# Designing a minibinder for a Thermosipho protein-glutamate methylesterase

The target methylesterase, possibly a single domain of the enzyme: MNKLIIVGSAGSPNNAIKILNTNVELKIPVILNIHFSKQFIPGFAEHIKKITKQKVTIVKGKTKLSPGIYIPDIGKSLKFLSENTVNSFIYNNAIALPSINTLFSSLIKYANSTFYIFVLSGLGNDGQETLKKLEENNVHFFIQKNPKIFYLTENYRKSLKNYLLADIDEMREILKKINKE

The starting 70-residue helical binder: SALESMGRLVQEVIEAVKSNDPKVKELDKKVNDAYNELKKDPNLTDEERERFKKYVEDYKEARQKADLSE

The predicted pose of the binder on its target:
Amino acid sequence: MNKLIIVGSAGSPNNAIKILNTNVELKIPVILNIHFSKQFIPGFAEHIKKITKQKVTIVKGKTKLSPGIYIPDIGKSLKFLSENTVNSFIYNNAIALPSINTLFSSLIKYANSTFYIFVLSGLGNDGQETLKKLEENNVHFFIQKNPKIFYLTENYRKSLKNYLLADIDEMREILKKINKE
Amino acid sequence: SALESMGRLVQEVIEAVKSNDPKVKELDKKVNDAYNELKKDPNLTDEERERFKKYVEDYKEARQKADLSE
Repeated sequence: MNKLIIVGSAGSPNNAIKILNTNVELKIPVILNIHFSKQFIPGFAEHIKKITKQKVTIVKGKTKLSPGIYIPDIGKSLKFLSENTVNSFIYNNAIALPSINTLFSSLIKYANSTFYIFVLSGLGNDGQETLKKLEENNVHFFIQKNPKIFYLTENYRKSLKNYLLADIDEMREILKKINKE
Repeated sequence: SALESMGRLVQEVIEAVKSNDPKVKELDKKVNDAYNELKKDPNLTDEERERFKKYVEDYKEARQKADLSE
């Protein structure tokens, strides 16, 4: 079963919605690990549920990944416990939550070619330190072409040897493809 | 200081987003530079860290609202 992880920061939430608006039922889990403002998460989750008509889960504790959309709870970050299980943790020292570095660091020991990562608009470089090890484990990286705020994507491009550039429409089509594989 | 600069830059971003001012791209760069400097600063007090977190939240909210107002 393929898995999709969408990461981003400032300027990315609307683009994540556009990617997920596929008009097909999800047959894979999708994790949205976007640096939201704290008060935005409940409204965003309801909005995605209405637009996509998919199951949306706010991850409050240990959770087995099945088809649907998963969003870390307010003030928490996710860690993989297995290829298909995550848990949520309070991460007091992070400036930007949910932490991409925490999620990706925990993924390294379970990572394989069934993992797909879309990298969207944002500031900074959260998760950049983990990219080489994830790439060595055959994780697929797709980086947003021409994002509004390009610092996250450019920092990822500096660290990855193998990635594809994709605009938002192309990312939606890639999701539809990996969804049926 | 970088913290005071970030506070001013975030207010400028809020106003630039409201007016659809193209200088927001230049402001984003300045915010990104201040963000990176403050993120790695080991000497921030607890009060300064909370102000930094607030400025980051304000920036994200301004850019999220503009992104979703379509």

The target site mixes nonpolar side chains, including A10, P13, F40, I95, L123, I149 and Y151, with accessible backbone groups and the charged K148. The binder's helix 2 lies against the loop carrying target L123 and G124, while its helix 3 runs from target I95 past H35 and F36 toward N14. All structures and effects on binding described here are computational estimates that have not been tested experimentally.

Each candidate is compared with its parent, the best design up to that point. Mutations always refer to the binder.

## 1. N32->M, Y59->D, D67->L

Together these mutations are expected to reduce affinity greatly. In the parent, N32 hydrogen-bonds to the backbone of target G124, Y59 rests against target A10 and L123, and D67 forms a salt bridge with target K148. All three positions change chemical character, but the candidate cannot be placed reliably on the target and no single mutation can be blamed. The parent stays.

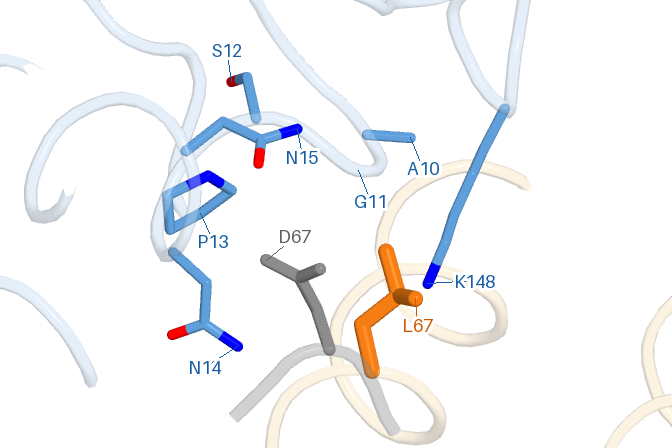
D67->L near target N14 and K148, with the old side chain gray, the new one orange and target residues blue. Throughout, dashed lines are the polar contacts of just the one model drawn; the text follows the consensus of the predictions, so the two can differ.

## 2. E70->Q

This mutation is predicted to be neutral. The binder's terminal E70 only grazes target K148, whereas glutamine hydrogen-bonds to it. A bond from a presumably mobile chain end may be worth little, and E70 is retained.

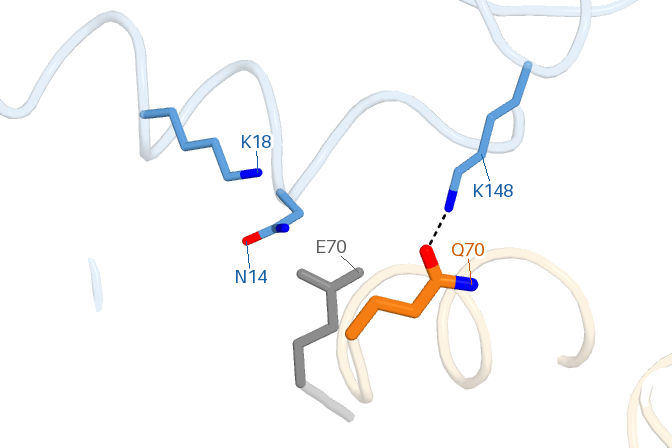
E70->Q beside target N14, K18 and K148.

## 3. F52->V, K53->Y, L68->Y

Predicted affinity decreases, and the set is dropped. On the parent's helix 3, F52 and K53 lie against target I95, K53 also bonds to the backbone of target N92, and L68 meets target N14 and F40. Valine might cover less surface and the tyrosines might fit poorly, but without a dependable model of the complex these remain guesses.

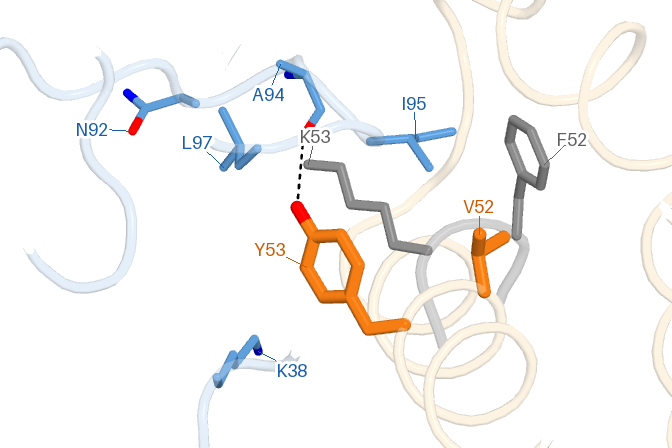
F52->V and K53->Y near target N92, A94 and I95.

## 4. D28->E, D67->S, E70->R

This combination is predicted to be strongly deleterious. The parent's D28, on helix 2, contacts target I149, while D67 and E70 sit near target K148. Removing both acids and adding an arginine there could spoil the charge match, although the candidate's binding mode is uncertain and the longer E28 may also contribute. None is kept.

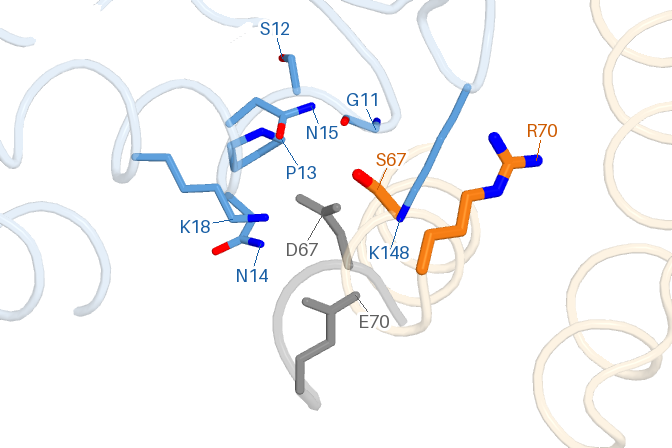
D67->S and E70->R, laid onto the parent's pose, near target N14, K18 and K148.

## 5. Q64->N

Predicted affinity increases sharply. On helix 3, Q64 lies against target P13 and F40. Asparagine, one methylene shorter, keeps the P13 contact and hydrogen-bonds to the backbone of target G11. Elsewhere, binder Y59 and R63 gain contacts with target I149 and K148 respectively, while binder E57 loses its bond to target K38 and binder K60 its packing against target F36.

The shorter amide probably fits the target backbone better and lets the helix settle differently. This candidate becomes the parent.

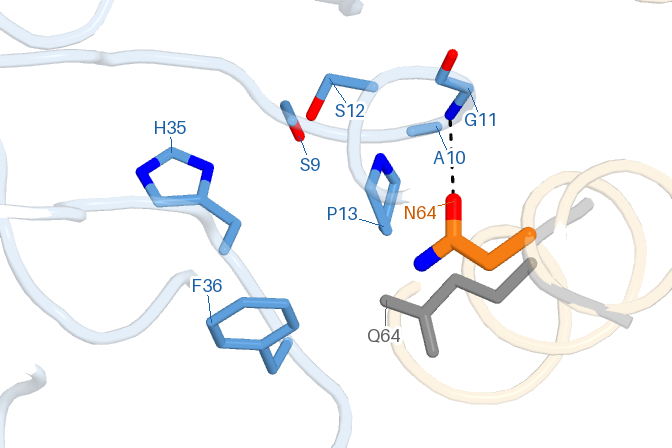
Q64->N among target G11, P13 and H35.

## 6. N32->V

Predicted affinity is much lower, so N32 stays. That asparagine sits against target L123 and Y151 while bonding to the backbone of target G124. Valine's branched, nonpolar side chain cannot hydrogen-bond, a plausible cause of the loss, though the model gives no trustworthy placement to check.

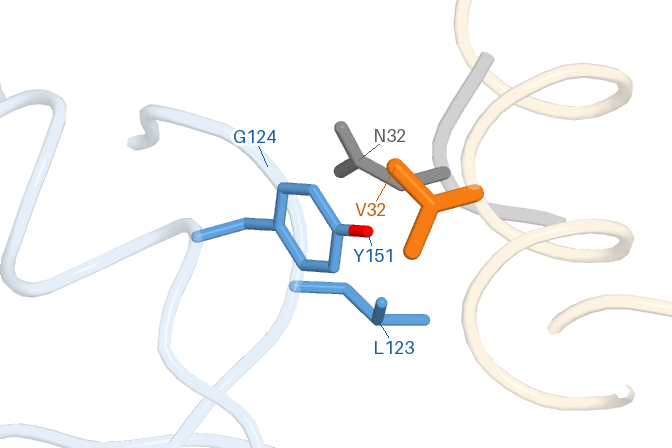
N32->V beside target L123, G124 and Y151.

## 7. D28->Y

Tyrosine here is expected to reduce affinity severely. In the current parent, D28 only brushes target L123, I149 and Y151, and the candidate has no well-defined binding mode, so contacts do not explain the result. Added bulk or lost charge could be responsible. D28 is retained.

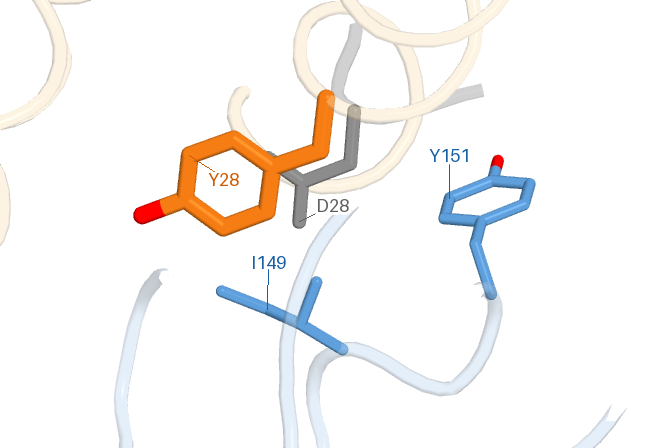
D28->Y next to target I149 and Y151.

## 8. M6->F, N32->D, K60->F

This set is expected to enhance affinity greatly. Position 6, on helix 1, has no persistent target contact before or after. D32 preserves asparagine's contacts with target L123 and Y151 and the bond to the G124 backbone. On helix 3, K60 touches target A10 and H35 and bonds to the backbone of target F36. F60 gives up that bond but nestles against target A10, H35, F36 and A96.

Binder V56 also gains contact with target I95 and A96, and binder E61 with target S37, while the contacts that Y59 and R63 gained in candidate 5 disappear. An aromatic ring plausibly suits this largely nonpolar patch better than lysine does, but its contribution is not isolated. All three mutations pass into the new parent.

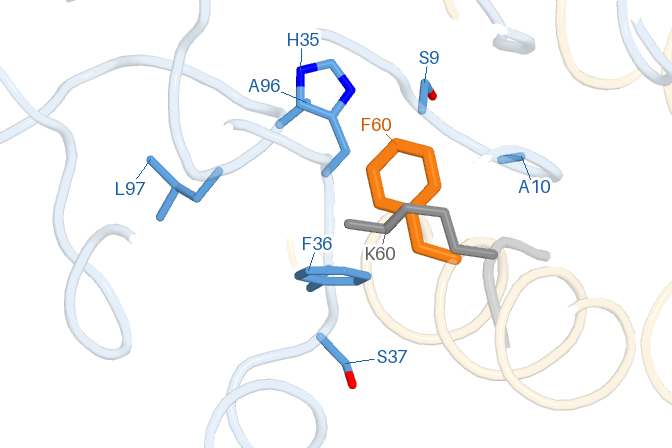
K60->F among target A10, H35, F36 and A96.

## 9. K53->M

Predicted affinity is essentially unchanged. Methionine leans on target I95 just as lysine does, suggesting that this contact needs the length of the side chain more than its charge. The parent keeps K53.

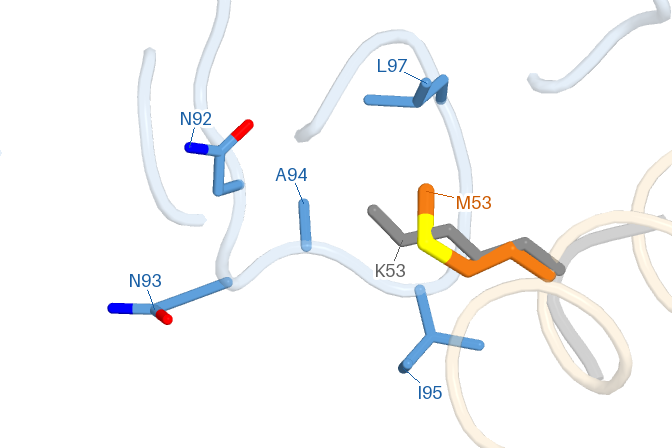
K53->M near target N92 and I95.

## 10. D28->H, V31->F, R63->M

The combination is predicted to be deleterious. H28 still contacts target I149, and F31 reaches target L123 more fully than valine does. M63 keeps arginine's contact with target A10 but loses I149.

Binder K39 and D67 gain contacts, yet binder N64 trades its bond to target G11 for one to the S37 backbone and leaves P13, and binder F60 parts from target F36. This rearrangement along helix 3 may outweigh the added packing. The set is discarded.

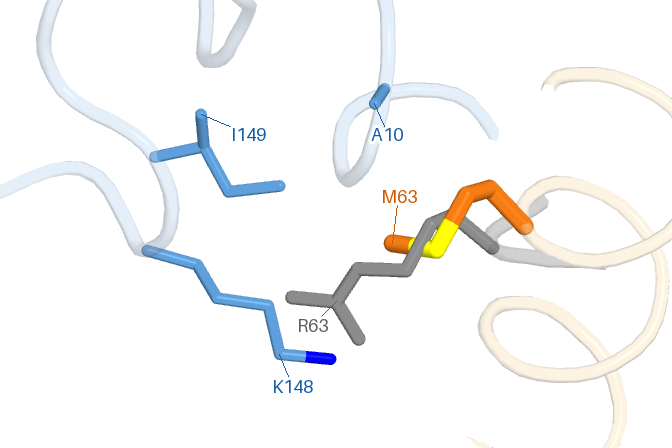
R63->M beside target A10, K148 and I149.

## 11. K53->R

Arginine is predicted to be neutral here. It maintains the contact with target I95 and adds hydrogen bonds to the backbones of target N92 and A94. These may barely repay the cost of displacing water and ordering a flexible side chain. K53 stays.

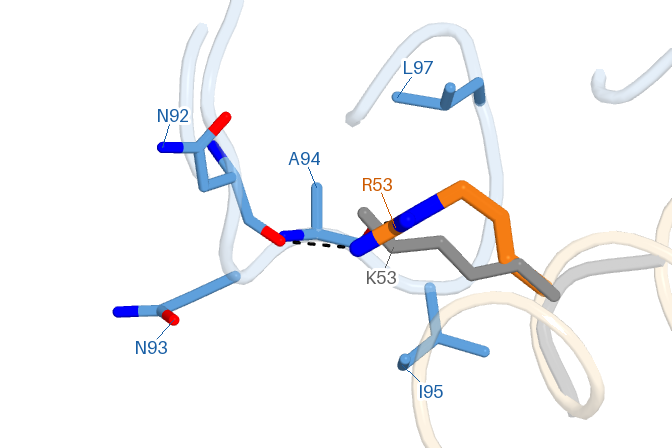
K53->R near target N92, A94 and I95.

## 12. D67->Q

Predicted affinity is lower. Near the end of helix 3, D67 lies against target G11 and P13, bonds to the N14 backbone and pairs with K148. Glutamine bonds instead to the backbones of target G11 and S12, and the salt bridge is lost. Binder Y35, V56 and F60 also lose some packing. A short, negatively charged side chain appears to suit this spot, and D67 is kept.

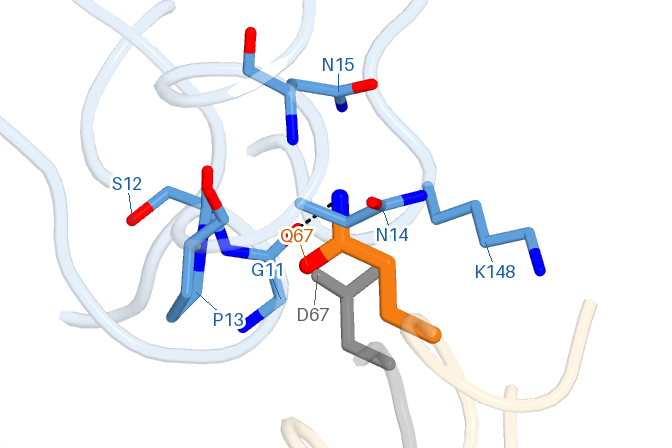
D67->Q among target G11, S12, N14 and K148.

## 13. K53->H, E57->M, N64->L

Predicted affinity decreases steeply. The parent's K53 touches target I95, its E57 touches target S37, and its N64 bonds to the backbones of target G11 and H35. Leucine's side chain cannot make such bonds, so it is the leading suspect, but the mutations come together and the new complex is too uncertain to interpret. The parent is unchanged.

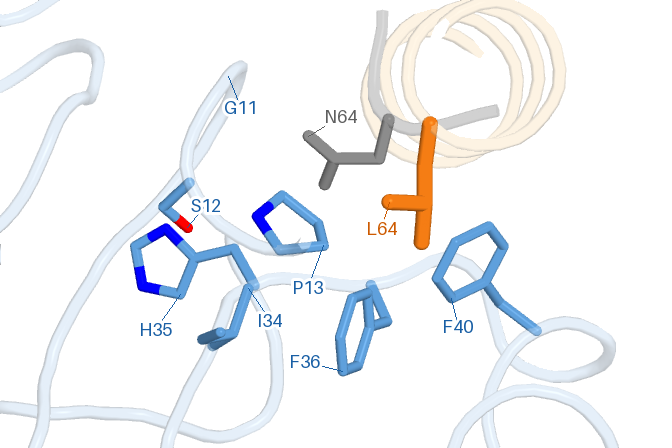
N64->L, laid onto the parent's pose, near target G11, P13 and H35.

## 14. D32->I

This mutation is predicted to be highly deleterious and is not kept. Where D32 engages target L123, G124 and Y151, isoleucine makes no lasting contact. Binder D28, K29 and Y35 also lose their respective contacts with target I149, Y151 and G124. Alongside candidate 6, this suggests that a small polar residue here anchors helix 2.

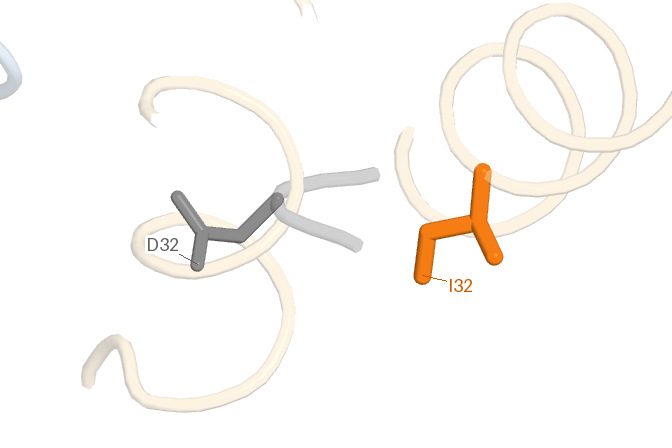
D32->I, with the parent binder laid onto the candidate's pose.

## 15. D28->E, E57->T, D67->Y

These mutations are expected to reduce affinity substantially. They alter the residues facing target I149, S37 and K148 respectively, and no reliable bound arrangement emerges. Replacing the D67 salt bridge with a bulky neutral ring is an explanation consistent with candidate 12, though the other mutations may share the blame. All are dropped.

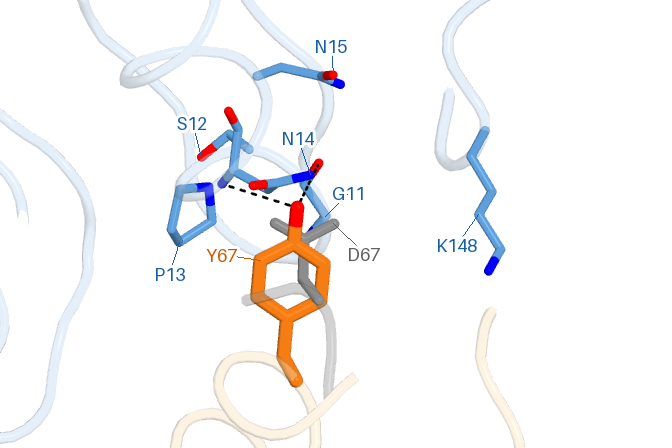
D67->Y near target G11, P13, N14 and K148.

## 16. K29->S, D32->L, D67->S

Predicted affinity is far lower, and the parent stands. S29 barely reaches target Y151, against which K29 rests. L32 still touches target L123 and Y151 but lacks the G124 bond. S67 retains contact with target G11 and a backbone hydrogen bond with N14, but loses the K148 salt bridge. Binder D28 and Y35 lose packing too. The missing polar interactions probably matter, although their effects cannot be separated.

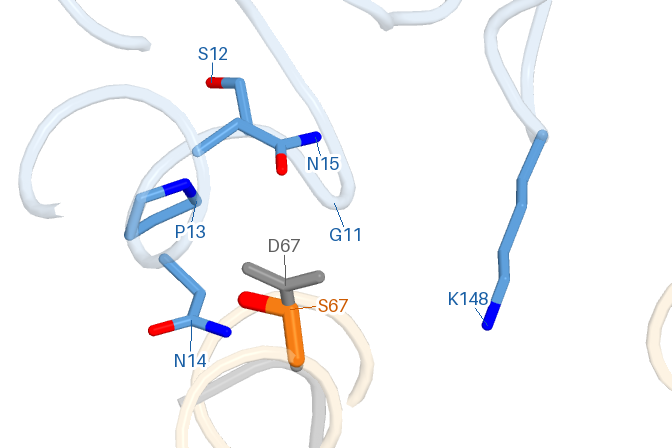
D67->S beside target G11, N14 and K148.

## The final design and what the target favors

The best design is candidate 8, which carries M6->F, N32->D and K60->F together with the inherited Q64->N. Its predicted affinity is much higher than that of the starting binder, and its interface is modeled with confidence.

Final sequence: SALESFGRLVQEVIEAVKSNDPKVKELDKKVDDAYNELKKDPNLTDEERERFKKYVEDYFEARNKADLSE

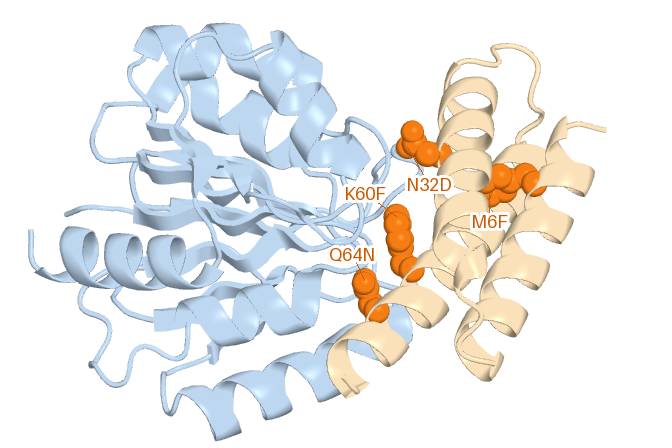
The final complex, with the target pale blue, the binder pale orange and side chains that differ from the start as orange spheres.

The predictions favor short polar side chains where the binder meets the target's backbone. At binder position 32, that means aspartate or asparagine bonding to target G124. At 64 it means asparagine, the clearest individual gain, bonding to target G11 and H35. At 67 it means aspartate, which reaches both the backbone of target N14 and the charge of K148.

Around these anchors, the favored design supplies nonpolar packing. Binder F60, introduced only in combination, fills the patch at target A10, H35, F36 and A96. Binder Y35, F52 and V56 cover target I95, binder Y59 meets target A10 and L123, and binder L68 lies against target P13, F40 and F44.

Binder position 53 accepts lysine, methionine or arginine, and position 70 accepts glutamine, with no predicted reward for the added hydrogen bonds. The predictions argue against valine or isoleucine at 32, tyrosine at 28 and glutamine at 67. Combined mutations also caution, less directly, against other nonpolar residues at 32, leucine at 64 and other neutral replacements for D67.